# Side-chain swaps in a nanobody against a hemerythrin domain-containing protein

The target is a hemerythrin domain-containing protein from an unclassified *Sphingobium*.

Target sequence: MDLDLLHTQHAEITVTARQLADAIAQPAQPAGIGQLRWRLARIVMTHLALEDRIVYPALQRSPDPEQRAQAALLQRQMGGLAQQFADYTAGWSDDRITREWPLFCAQTRVILEVLDARIALEDRFFTPILPELQRLMRG

Starting nanobody, numbered sequentially: QVQLVESGGGLVQAGGSLRLSCAASGFTSRFYILYWYRQAPGKEREWVAAIFGGFGFTEYADSVKGRFTISRDNAKNTVYLQMNSLKPEDTAVYYCYVKGARDYWGQGTQVTVSA

Modelled complex:
């Protein structure tokens, strides 16, 4: 696993989340909202799986106790977000989105802002330690 | 048996303040997003504020940003909505809501803001 993949996934999530945010800013439901939601769900869940299986276990092997402590905190918080995102995705069928467009927009806005805050936290933590993180992930 | 119980509603003059509480019970995890919604007579429910318990994230509807503050007491498993600088247009039934495996809505608490 290399650094290009982690950065690519954060970039894909950011772009796709922005597209969905723009779509829900419309007064009426635009075409393709279901495809955007499924694309975002796939990218987010793929990213969380990478982090859980590779990134956070590697950080748990860091010789730096501050890195281990910060990684443990974020890993614990990420599990809660993963379940919330799954419940959100499953709870908004295409039919319900059409019937309850304003509620869908409000809940989507909230979950997108939580996701953005999470990625910002991860970027802030990972960026200064990327070379060491890459070495830990190989070992 | 997940339960959400709102309290703290009442009558207040414009410019005044109220604090609403949402007592949450029956959840197996503190990592849920709790929303406040409100519904005025003859209008659709509208979102007001949200809090995510994992890392304390908060977000607000534009109409209340700067006047309302959402917070959580983890020890009491209670979420608060502090409403300051209240306006007559804030008059509504306020509901707390959690999206989990199902939709969980509280019963609502009435807030009335007189001119």
């Amino acid at each position: 696993m290399d650094l290009d993949l982690l950065h690519t996934q954060h970039a894909e999530i950011t772009v796709t989340a922005r597209q969905l945010a723009d779509a829900i800013a419309q007064p009426a439901q635009p075409a393709g909202i279901g495809q955007l939601r499924w694309r975002l769900a796939r990218i987010v869940m793929t990213h969380l799986a990478l982090e859980d299986r590779i990134v956070y276990p590697a950080l748990q092997r860091s010789p730096d106790p501050e890195q281990r402590a910060q990684a443990a905190l974020l890993q614990r918080q990420m599990g809660g977000l993963a379940q919330q995102f799954a419940d959100y995705t499953a709870g908004w069928s295409d039919d319900r989105i059409t019937r309850e467009w304003p509620l869908f927009c409000a809940q989507t806005r909230v979950i997108l802002e939580v996701l953005d805050a999470r990625i910002a936290l991860e970027d802030r933590f990972f960026t200064p330690i990327l070379p060491e993180l890459q070495r830990l992930m190989r070992g | 048996q997940v339960q959400l119980v709102e309290s703290g509603g009442g009558l207040v003059q414009a410019g005044g303040s109220l604090r609403l509480s949402c007592a949450a019970s029956g959840f197996t995890s503190r990592f849920y997003i709790l929303y406040w919604y409100r519904q005025a007579p003859g209008k659709e429910r509208e979102w007001v504020a949200a809090i995510f318990g994992g890392f304390g994230f908060t977000e607000y509807a534009d109409s209340v940003k700067g006047r309302f503050t959402i917070s959580r007491d983890n020890a009491k498993n209670t979420v608060y909505l502090q409403m300051n600088s209240l306006k007559p247009e804030d008059t509504a039934v306020y509901y707390c809501y959690v999206k989990g495996a199902r939709d969980y809505w509280g019963q609502g608490t009435q807030v009335t803001v007189s001119a």

All structures and outcomes here come from a model's predictions, not from measurements.

## 1. Positions 99, 100 and 101

Swapping the nanobody's lysine 99 to glutamate, glycine 100 to isoleucine and alanine 101 to glycine reduces predicted binding. The original CDR3 residues all graze the target's Asp87, and the variant cannot be placed reliably. Glutamate might repel Asp87, but its effect is not isolated. The starting design remains the baseline.

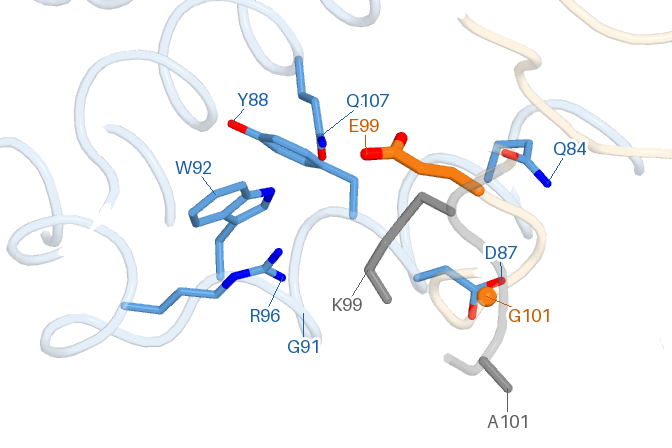
Lysine 99 to glutamate and alanine 101 to glycine, overlaid on the baseline pose, with old side chains gray, new ones orange and target residues, including Asp87 and Arg96, blue. Only one of the repeated predictions is pictured each time, with dashes for its possible hydrogen bonds; the text follows the consensus of the predictions, so the two can differ.

## 2. Positions 30, 54 and 100

With arginine 30 to glycine, glycine 54 to leucine and glycine 100 to threonine, the variant ranks far worse. Its binding mode is uncertain. In the baseline, the backbone of CDR2's Gly54 hydrogen-bonds to target Gln77, an approach that a larger residue could obstruct.

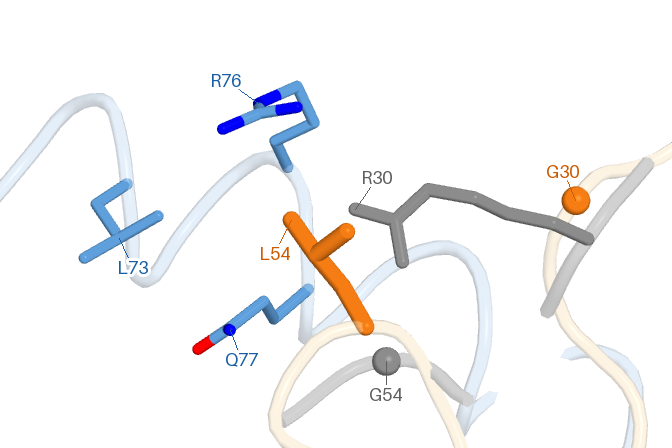
Glycine 54 to leucine and arginine 30 to glycine, overlaid on the baseline pose near target Arg76 and Gln77.

## 3. Positions 35 and 97

Changing tyrosine 35 to valine and tyrosine 97 to proline is predicted to diminish binding sharply. Both tyrosines lie against target Gln107, with Tyr97 hydrogen-bonding to it and Tyr35 also meeting target Val110. No dependable complex emerges, perhaps because shorter residues cannot reach or proline distorts the strand.

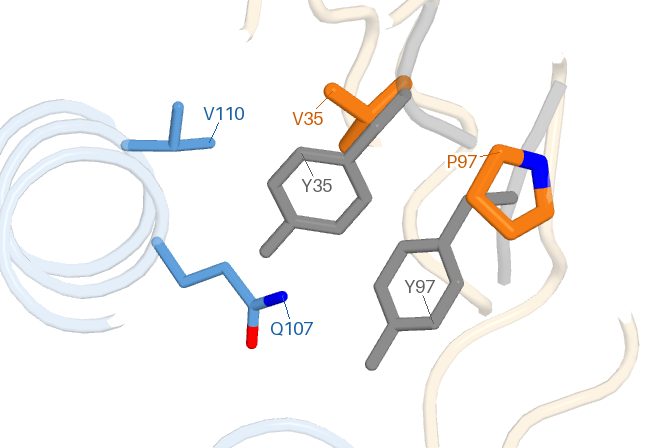
Tyrosine 35 to valine and tyrosine 97 to proline, overlaid on the baseline pose beside target Gln107 and Val110.

## 4. Positions 32 and 57

Tyrosine 32 to asparagine plus phenylalanine 57 to valine leaves predicted binding essentially unchanged. Asn32 in CDR1 gains a hydrogen bond to target Gln84, while Val57 in CDR2 keeps target Glu113 and Val114 but loses Ala117. Nearby packing against target Gly80 and Leu81 also disappears, so gains and losses may cancel. The baseline stays.

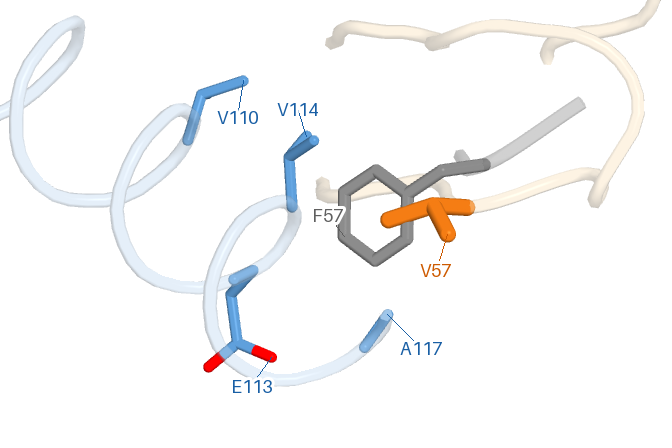
Phenylalanine 57 to valine, with target Glu113, Val114 and Ala117.

## 5. Positions 57 and 99

Pairing phenylalanine 57 to valine with lysine 99 to arginine improves predicted binding, and both swaps enter the baseline. Where lysine only skims the surface, arginine rests against target Asp87 and hydrogen-bonds to its backbone. That plausibly outweighs the like charge of nearby target Arg96, although Val57, again touching Glu113 and Val114, may contribute.

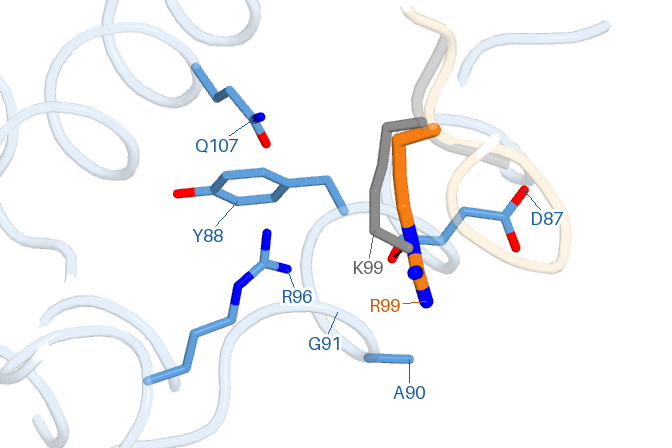
Lysine 99 to arginine, with target Asp87 and Arg96.

## 6. Position 99

Swapping arginine 99 to glycine makes the nanobody less likely to bind, by the model. The contacts with target Asp87 vanish, as does a hydrogen bond from framework Tyr37 to target Gln107. This suggests that the arginine side chain does useful work.

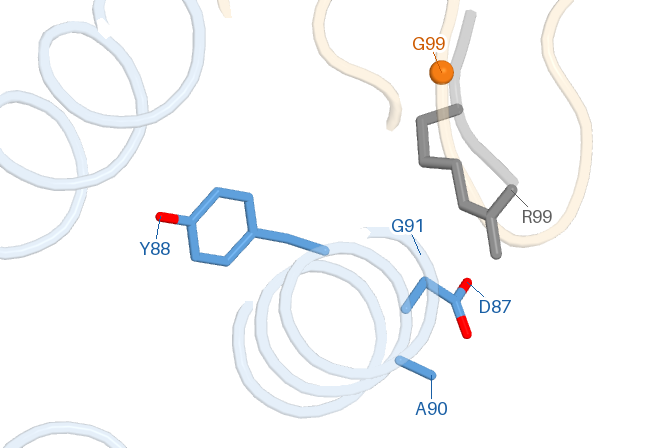
Arginine 99 to glycine, near target Asp87 and Tyr88.

## 7. Positions 31, 33 and 52

This variant combines phenylalanine 31 to isoleucine, isoleucine 33 to methionine and phenylalanine 52 to leucine, and ranks far worse. In the baseline, Phe31 covers target Arg76, Gln77 and Gly80, Ile33 meets Val110 and Ile111, and Phe52 meets Val114. The replacements remain hydrophobic yet yield no reliable placement, suggesting that shape matters too.

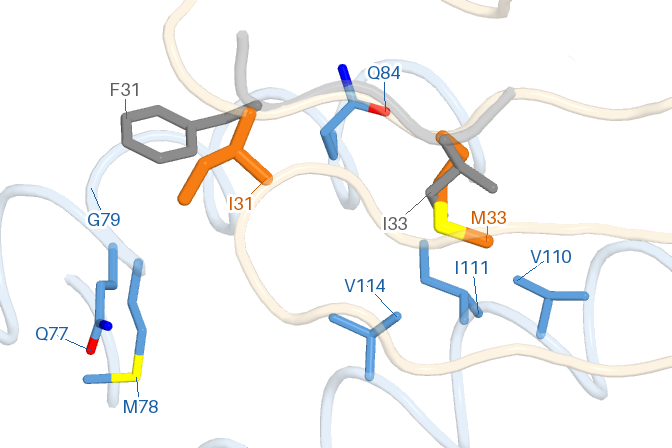
Isoleucine 33 to methionine and phenylalanine 31 to isoleucine, overlaid on the baseline pose near target Gln77, Gln84 and Val110.

## 8. Positions 31, 52 and 99

Together, phenylalanine 31 to tyrosine, phenylalanine 52 to tyrosine and arginine 99 to lysine greatly reduce predicted binding. The model cannot position this variant with confidence. Added hydroxyls may be costly to bury, and lysine may forfeit the hydrogen bond to target Asp87.

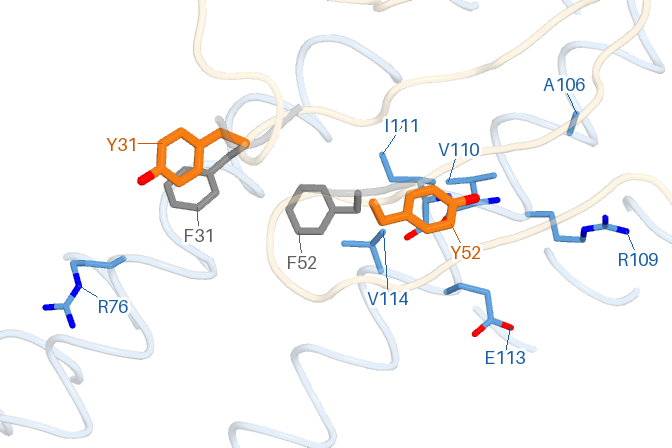
Phenylalanines 31 and 52 to tyrosine, overlaid on the baseline pose with target Arg76, Val110 and Val114.

## 9. Position 52

On its own, phenylalanine 52 to histidine ranks worse. Histidine still touches target Val114 and adds a hydrogen bond to Gln84, but framework Tyr60 loses its backbone hydrogen bond to target Arg109. A new polar contact apparently need not repay a loss of hydrophobic character or shifts elsewhere.

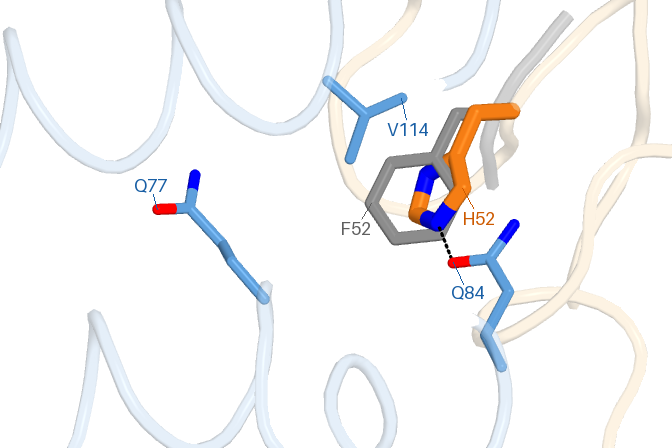
Phenylalanine 52 to histidine, with target Gln84 and Val114.

## 10. Positions 52 and 54

After swapping phenylalanine 52 to threonine and glycine 54 to tyrosine, predicted binding is much reduced. No trustworthy arrangement is found. Threonine may leave target Val114 poorly covered, while tyrosine may crowd target Gln77, which glycine merely brushes.

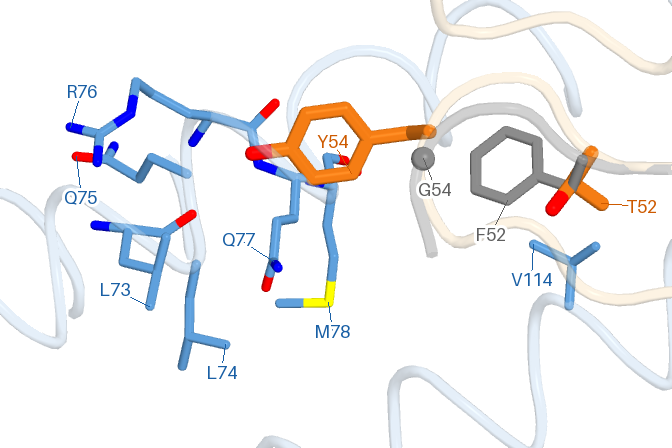
Phenylalanine 52 to threonine and glycine 54 to tyrosine, overlaid on the baseline pose near target Gln77 and Val114.

## 11. Positions 52, 57 and 99

Phenylalanine 52 to tyrosine, valine 57 to phenylalanine and arginine 99 to lysine give a variant that ranks far worse. Two swaps simply restore starting residues, making this the starting nanobody with Tyr52. Since its placement is now uncertain, the extra hydroxyl probably fits poorly near target Val114.

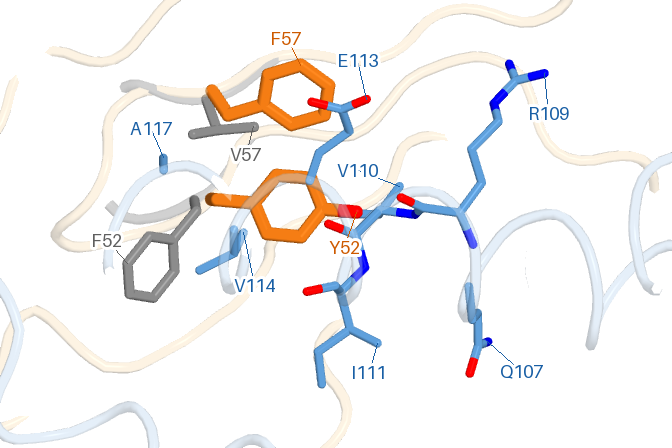
Valine 57 to phenylalanine and phenylalanine 52 to tyrosine, overlaid on the baseline pose beside target Glu113, Val114 and Ala117.

## 12. Position 100

The single swap of glycine 100 to tyrosine is predicted to diminish binding greatly. The ring only grazes target Gln84 and Asp87, while the nanobody's Phe52 gains contact with Met78 and its Ala101 backbone hydrogen-bonds to Asp87. These contacts do not explain the drop; CDR3 may need glycine's flexibility.

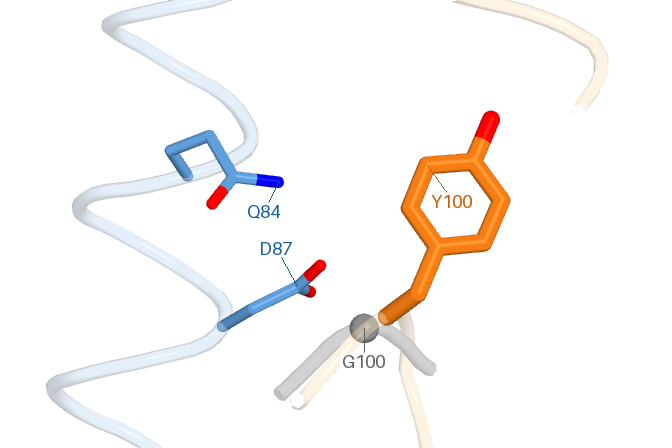
Glycine 100 to tyrosine, near target Gln84 and Asp87.

## 13. Position 52

Changing only phenylalanine 52 to leucine makes binding far less likely, by the model. No convincing complex forms, even with Phe31 and Ile33 intact. Branched leucine seemingly cannot replace a flat ring against target Val114.

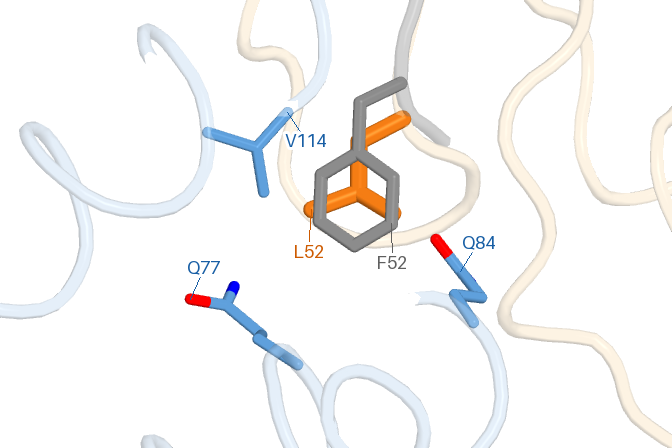
Phenylalanine 52 to leucine, with target Gln77, Gln84 and Val114.

## 14. Position 52

With phenylalanine 52 to aspartate, the nanobody ranks far worse. Its position on the target is unresolved. Aspartate removes the ring and would put a charge beside the target's nonpolar Val114, both likely penalties.

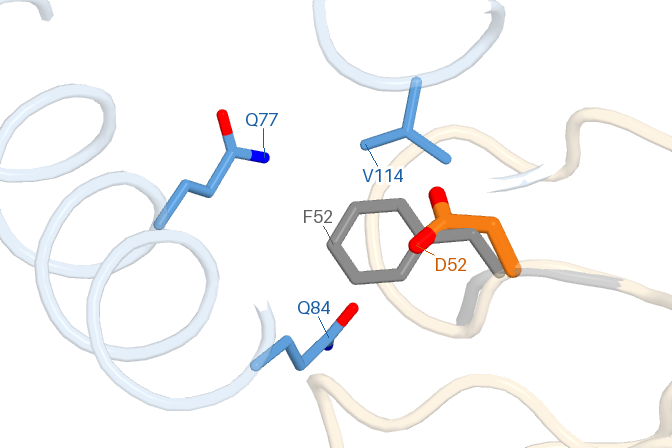
Phenylalanine 52 to aspartate, with target Gln77, Gln84 and Val114.

## 15. Position 55

Swapping phenylalanine 55 to leucine is predicted to boost binding, and the variant becomes the baseline. This CDR2 residue keeps target Gln77, Met78 and Ala117 as neighbours and trades Val114 for Arg118. Leucine may nestle better between these helical stretches, illustrating how the same swap can fare differently three positions apart.

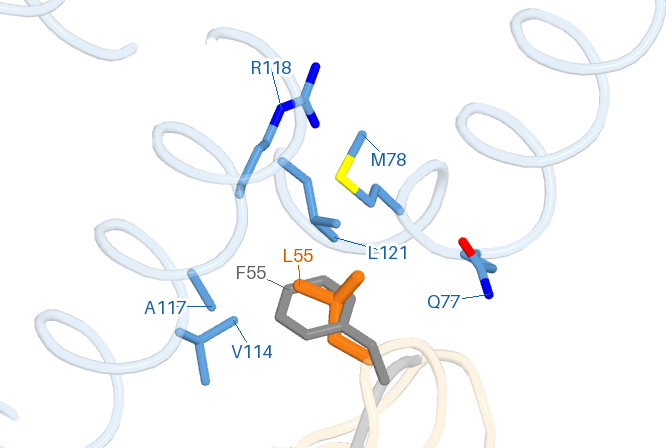
Phenylalanine 55 to leucine, among target Met78, Ala117 and Arg118.

## 16. Positions 30, 32 and 34

Combining arginine 30 to serine, tyrosine 32 to arginine and leucine 34 to methionine improves predicted binding, so all three CDR1 swaps are kept. Arg32 settles against target Gln84, which tyrosine only brushes; positions 30 and 34 lack persistent target contacts before and after. The nanobody's Phe52 gains target Leu81, while Phe31 loses Gly80 and Ile33 loses Val110 and Ile111. These mixed changes single out no swap as the cause.

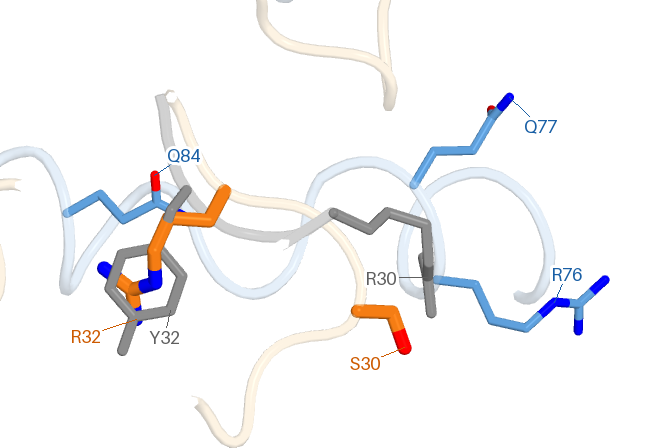
Tyrosine 32 to arginine and arginine 30 to serine, near target Arg76, Gln77 and Gln84.

## What this target wants

The best design carries Ser30, Arg32, Met34, Leu55, Val57 and Arg99. It ranks far better than the start, with a confidently predicted interface.

Final sequence: QVQLVESGGGLVQAGGSLRLSCAASGFTSSFRIMYWYRQAPGKEREWVAAIFGGLGVTEYADSVKGRFTISRDNAKNTVYLQMNSLKPEDTAVYYCYVRGARDYWGQGTQVTVSA

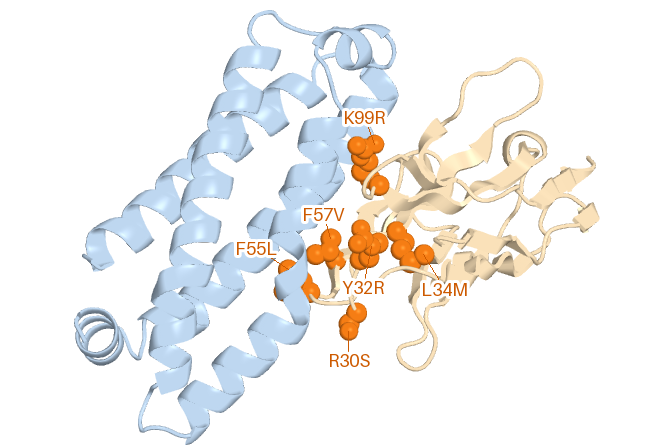
The final complex, with the target pale blue, the nanobody pale orange and changed side chains as orange spheres.

The predictions favor a closely fitted hydrophobic CDR2 against the target's helices. Phe52, over target Leu81 and Val114, outranks every replacement tried. Leucine is preferred at 55, beside target Met78, Ala117 and Arg118, and valine suffices at 57.

Around this patch, the favored designs keep Tyr35, Tyr37 and Tyr97 at target Gln107, Trp47 over Val110, and backbone hydrogen bonds from Phe31 and Ile33 to Gln84. The nanobody's acidic Glu59 and Asp103 pair with target Arg109 and Arg96, though neither is varied. Arginine appears to suit position 99, reaching target Asp87, and possibly 32, beside Gln84.

The predictions argue against polar or non-aromatic residues at 52, glycine at 99 and tyrosine at 100. Enlarging Gly54 or replacing Tyr35 and Tyr97 also looks risky, though that evidence comes only from combined swaps.